The target is a Fic family protein from Pseudomonadota: MHFEAPPSERLAVEMSRLLEWLEHTSPEGAHPLAAVTRAGIAHLWFESIHPFEDGNGRIGRAIAESALARAISTPTFSALSKSLLKHRRDYYAMLEAASSTLVIDDWLSWFADRALEAQYSADELVRFLIEKTRLMD

The starting design is a 71-residue minibinder: SFLKLLESTVQFLKGLAKFLDEDEWSQLEKLFKSYFIKRIGDEELVEKYMEKARRYYDDVKEREEREERRR

The site comprises two helical stretches of the target, one bearing M15 and L19 and the other R58, I59, A62 and I63, together with a loop bearing F52. The binder meets this largely hydrophobic surface with its first two helices. All structures and outcomes here are computed predictions, not measurements.

## Variant 1: Q27L and L28R

In binder helix 2, Q27 lies against target F52 and hydrogen-bonds to the backbone of target D54, while L28 rests on target F52 and I59. Given Q27L and L28R, the model expects greatly diminished binding, so the starting design remains the current lead.

No reliable bound arrangement emerges. Placing charged arginine against hydrophobic side chains is a likely cause, though leucine at 27 also gives up a hydrogen-bonding group.

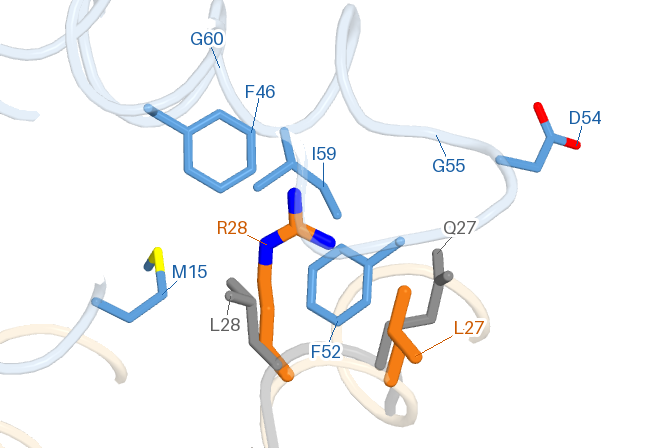
L28R and Q27L overlaid on the earlier pose near target F52, D54 and I59, with old side chains gray, new ones orange and target residues blue. Here and below, any dashes link polar atoms that lie close in one sampled model; some don't hold up in repeat predictions, and the text doesn't count them.

## Variant 2: G15D and K33R

The backbone of G15, in binder helix 1, hydrogen-bonds to target S66, while K33 in helix 2 has no consistent partner. Per the model, binding after G15D and K33R moves sharply upward, and this variant becomes the current lead.

D15 only grazes target S66 and R70, R33 stays unengaged, and binder F12 loses target L22. These contacts do not explain so large a gain. Replacing flexible glycine may steady the helix, and aspartate may attract R70, but neither mutation is tested alone.

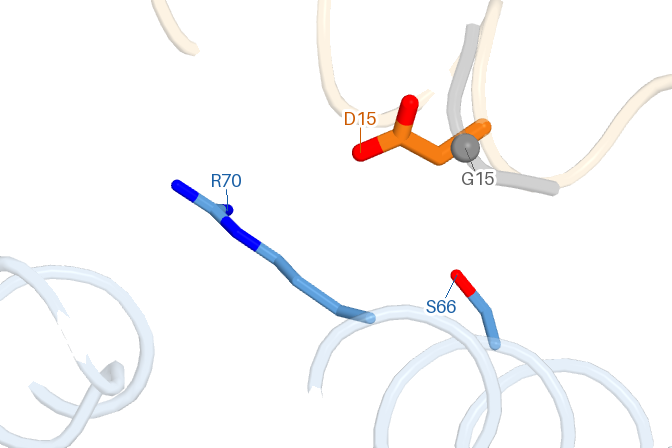
G15D beside target S66 and R70.

## Variant 3: Y35M

Y35, in binder helix 2, touches target A12 and V13 in the current lead. Carrying Y35M, the binder is predicted to bind better, and the mutation is kept.

M35 contacts target A12, M15 and S16. Binder L5 and F36 also reach target L19 and binder F12 regains target L22, although binder L31 loses target A12. Slender, flexible methionine probably fits this helix face better than a broad ring.

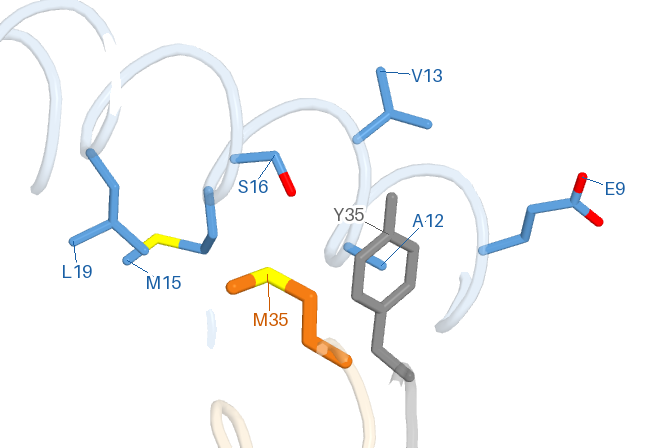
Y35M among target A12, V13, M15 and S16.

## Variant 4: D15E, L20K and E24D

Binder D15 skims target S66 and R70, and L20, in the loop after helix 1, covers target I59 and A62. E24, in helix 2, touches target I59 and forms a salt bridge with target R58. Given D15E, L20K and E24D, the model expects far weaker binding than the current lead's, and all three are dropped.

The binder cannot be placed with confidence. Lysine plausibly puts a charge on a hydrophobic patch, and the shorter aspartate may struggle to reach R58, but the effects cannot be separated.

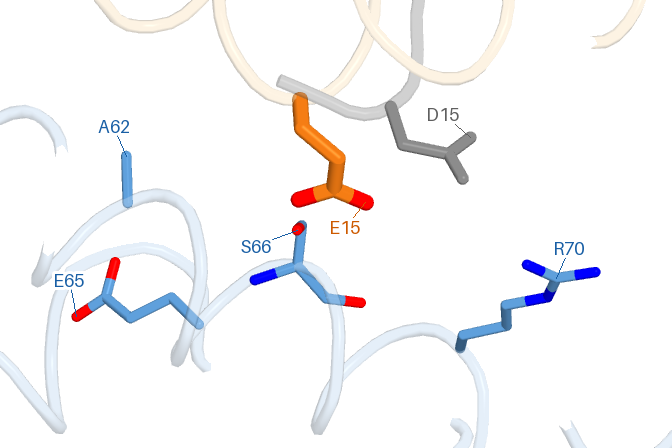
D15E overlaid on the earlier pose near target E65, S66 and R70.

## Variant 5: S8L and L20F

S8, in binder helix 1, hydrogen-bonds to target E23, and loop residue L20 sits on target I59 and A62. After S8L and L20F, predicted binding falls far below the current lead's, so neither is retained.

L8 touches target E20 and E23 without that hydrogen bond, and F20 adds target R58. Helix 1 contacts shift, with L5 and T9 both leaving target L19. The bulkier ring may displace the binder, though S8L could also contribute.

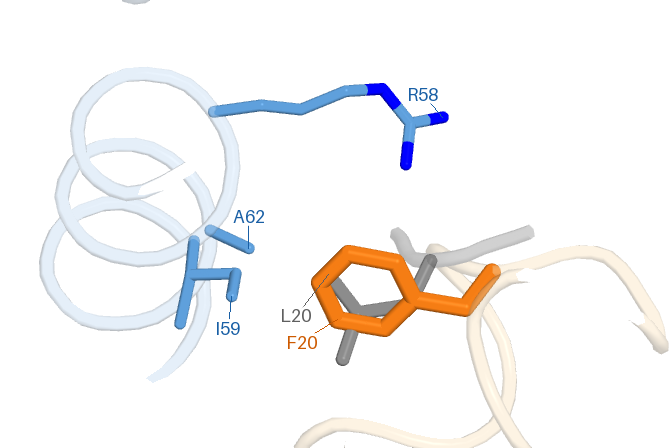
L20F against target R58, I59 and A62.

## Variant 6: R39E

R39, in binder helix 2, only brushes target A12, V13 and S16. Carrying R39E, the binder is essentially unchanged in predicted binding, and the current lead stands.

E39 makes marginal contact with target A12, while contacts elsewhere are both gained and lost. Tolerance of a reversal suggests that charge matters little here.

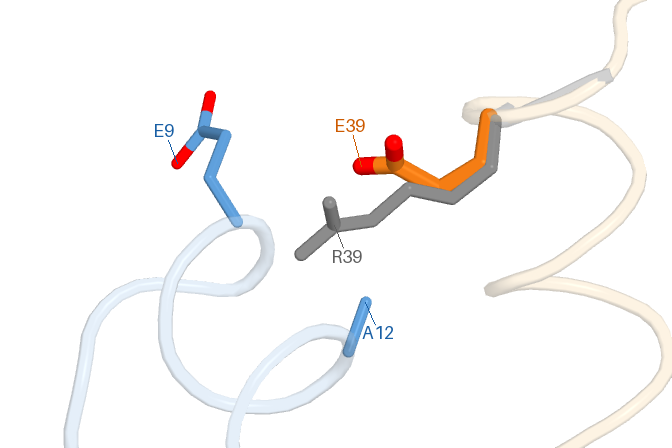
R39E near target E9 and A12, with the old binder overlaid on the new pose.

## Variant 7: Q27D

Binder Q27 contacts target F52 and the backbone of target D54. Given Q27D, the model expects about the same binding as the current lead's, and glutamine stays.

D27 still touches F52 but lacks the hydrogen bond, and binder F36 leaves target L19. That bond appears dispensable, which points toward L28R as the main problem in variant 1.

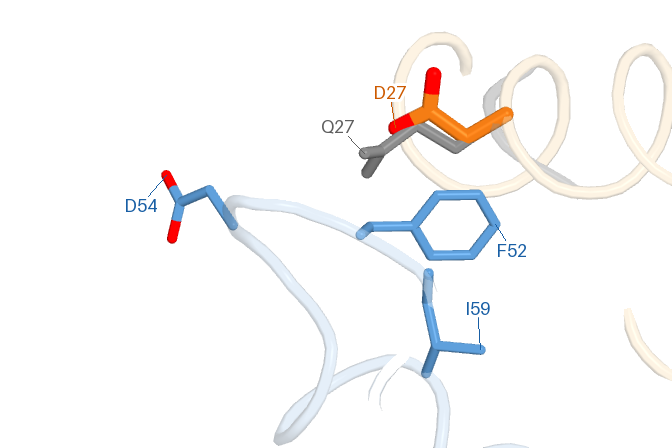
Q27D beside target F52, D54 and I59.

## Variant 8: F32P and M35I

In binder helix 2, F32 covers target M15 and L19, and M35 meets target A12, M15 and S16. Per the model, binding after F32P and M35I drops steeply from the current lead, and both are discarded.

I35 keeps methionine's partners, whereas P32 makes no lasting contact. Proline is the likelier culprit, since it removes a large hydrophobic surface and lacks the backbone amide hydrogen that a helix needs.

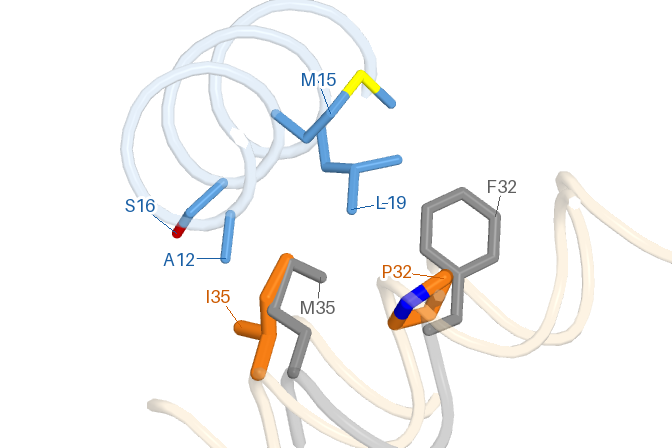
M35I and F32P facing target A12, M15, S16 and L19.

## Variant 9: L28E

Binder L28 spans F52 in the target's loop and I59 in the adjoining helix. Carrying L28E, the binder is predicted to be severely impaired relative to the current lead, so leucine stays.

The model finds no dependable complex. This single mutation isolates position 28: burying a carboxylate against hydrophobic residues probably strips away its water without compensation. Arginine in variant 1 fits the same reading, suggesting that either charge is unwelcome.

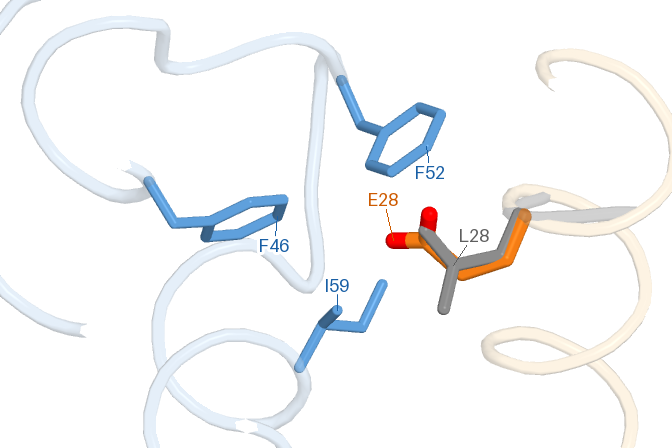
L28E overlaid on the earlier pose near target F46, F52 and I59.

## Variant 10: R39F

Binder R39 lies just within reach of target A12, V13 and S16. Given R39F, the model expects roughly unaltered binding, and the current lead is kept.

F39 settles against target A12, but binder L5 and M35 lose some contact. With basic, acidic and aromatic residues faring alike, position 39 seems to contribute little.

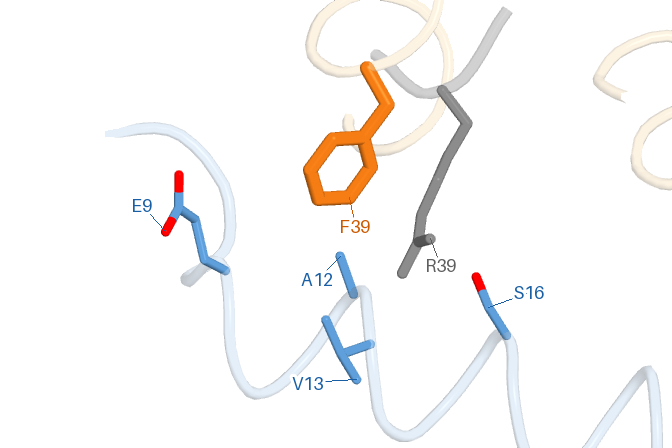
R39F near target A12, V13 and S16.

## Variant 11: K4R, L16V and K18L

In binder helix 1, K4 lightly touches target E23, L16 rests on target A62 and I63, and K18 grazes target F77. After K4R, L16V and K18L, modelled binding stays about level with the current lead, and none is adopted.

Salt bridges form from R4 to target E23 and from binder D21 to target R58. Meanwhile, the smaller V16 retains only I63, L18 disengages, and binder M35 and F36 lose contacts. Gains and losses may cancel.

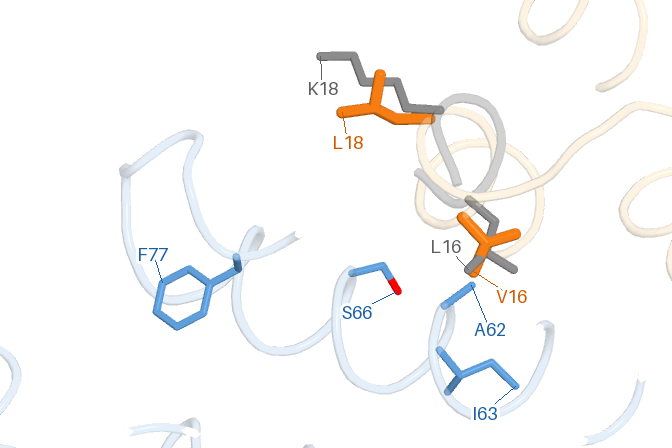
L16V and K18L with target A62, I63, S66 and F77.

## Variant 12: L16F and E24K

Binder L16 sits against target A62 and I63, and binder E24 pairs with target R58. Carrying L16F and E24K, the binder is predicted to bind far less well than the current lead, and both are rejected.

No credible binding geometry results. Lysine may be repelled by R58, phenylalanine may overfill leucine's space, or both.

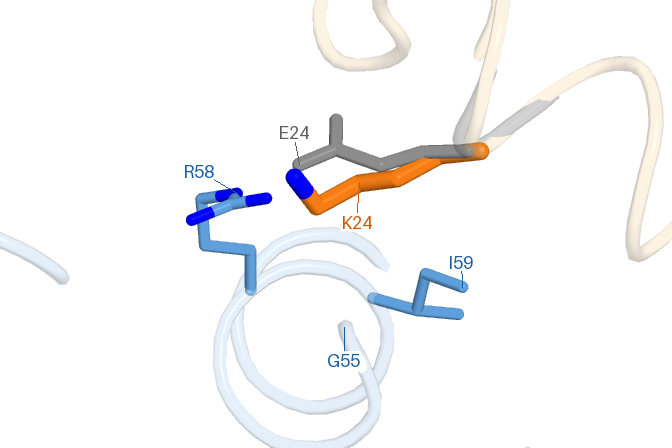
E24K overlaid on the earlier pose near target G55, R58 and I59.

## Variant 13: S8I, S34A and Y49E

Binder S8 hydrogen-bonds to target E23, while S34 in helix 2 and Y49 in helix 3 have no persistent target contact. Given S8I, S34A and Y49E, the model expects improved binding, and all three enter the current lead.

I8 lies against target L19 and E23, while A34 and E49 remain off the interface. Binder L31 and M35 lose target M15. Isoleucine may help by reaching hydrophobic L19, which leucine in variant 5 does not do. Alanine may also stabilize its helix, so the credit cannot be assigned.

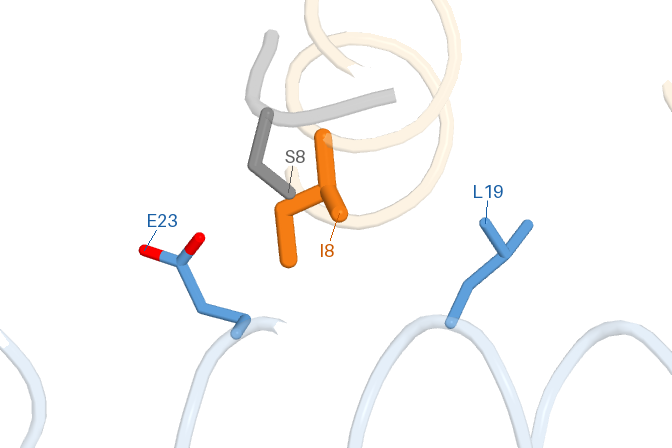
S8I against target L19 and E23.

## Variant 14: E24W

Binder E24 lies along target R58 and I59, forming a salt bridge with the arginine. Per the model, binding after E24W moves neither up nor down appreciably, and the current lead keeps glutamate.

W24 spreads over target D54, G55, R58 and I59. Its broad ring may compensate for the lost salt bridge, so a negative charge does not appear essential here.

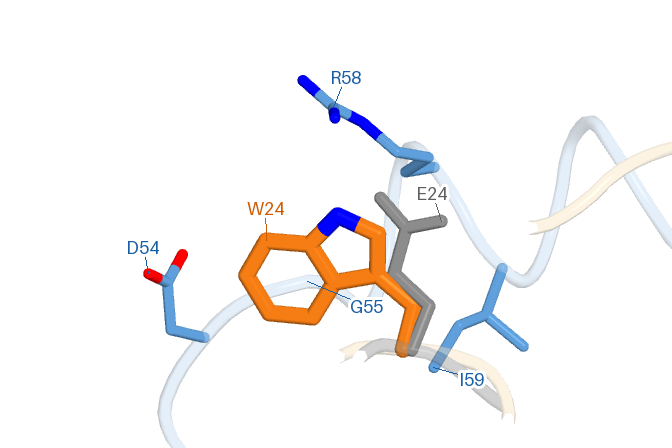
E24W beside target D54, G55, R58 and I59.

## Variant 15: L31F

L31, in binder helix 2, contacts target L11 and F52. Carrying L31F, the binder roughly matches the current lead in predicted binding, and leucine is retained.

F31 adds target P7 and M15, and binder R39 forms a salt bridge with target E9. There seems to be room for a larger hydrophobic residue, but the contacts do not explain why no gain follows.

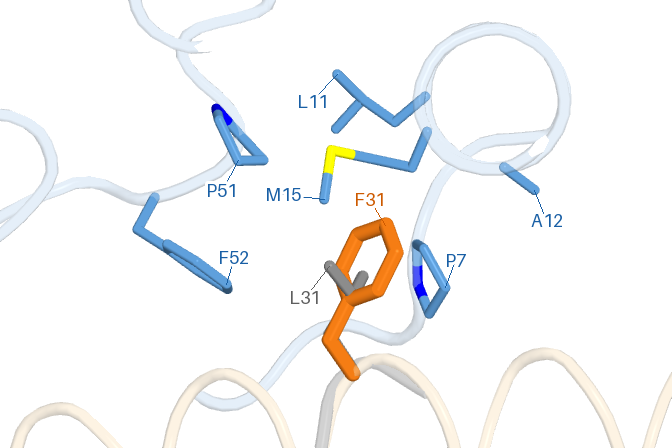
L31F among target P7, L11, M15 and F52.

## Variant 16: L16H and L28V

Binder L16 meets target A62 and I63, while binder L28 meets target F52 and I59. Given L16H and L28V, the model expects much weaker binding than the current lead's, and neither is carried forward.

The binder's placement becomes uncertain. Histidine brings polarity to a hydrophobic surface, while valine is shorter than leucine and less suited to a helix. Either could be responsible.

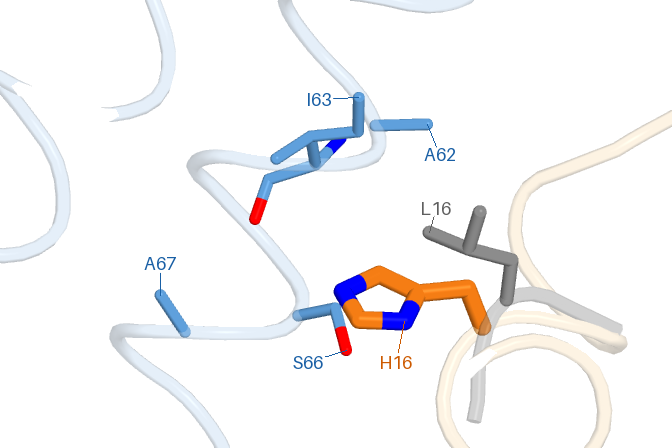
L16H overlaid on the earlier pose near target A62, I63 and S66.

## What this target wants

The best design carries G15D, K33R, Y35M, S8I, S34A and Y49E: SFLKLLEITVQFLKDLAKFLDEDEWSQLEKLFRAMFIKRIGDEELVEKEMEKARRYYDDVKEREEREERRR

Its interface is modelled with confidence, and its predicted binding is far better than the starting design's.

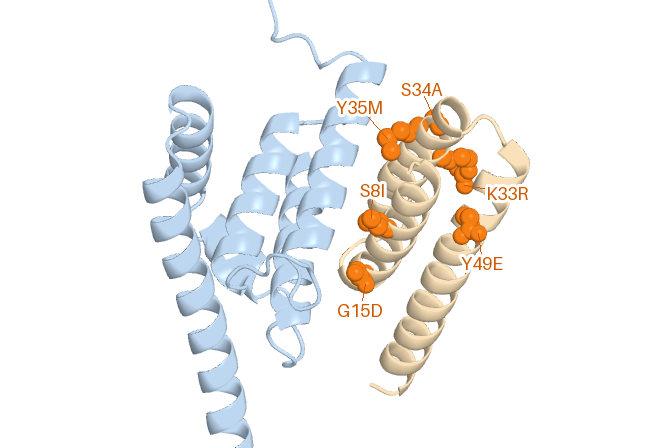
The final complex, with the target pale blue, the binder pale orange and side chains that differ from the start as orange spheres.

The predictions favor a hydrophobic face spanning two binder helices. In helix 1, I8 and F12 cover target L19, while L16 and F19 lie on the target helix around A62, with loop residue L20 alongside. In helix 2, L28 and L31 hold target F52, F32 covers target M15 and L19, and M35 meets target A12. Single mutations give the firmest evidence, favoring leucine over glutamate at 28 and methionine over tyrosine at 35. Aspartate at 15 and isoleucine at 8 accompany predicted gains, though only in combinations.

Other binder positions allow more freedom: glutamate or tryptophan at 24, glutamine or aspartate at 27, leucine or phenylalanine at 31, and varied chemistry at 39. Above all, the predictions favor keeping charge away from position 28. Less certainly, because these mutations come in groups, they argue against proline at 32, lysine or phenylalanine at 20, histidine or phenylalanine at 16, and lysine at 24 facing target R58.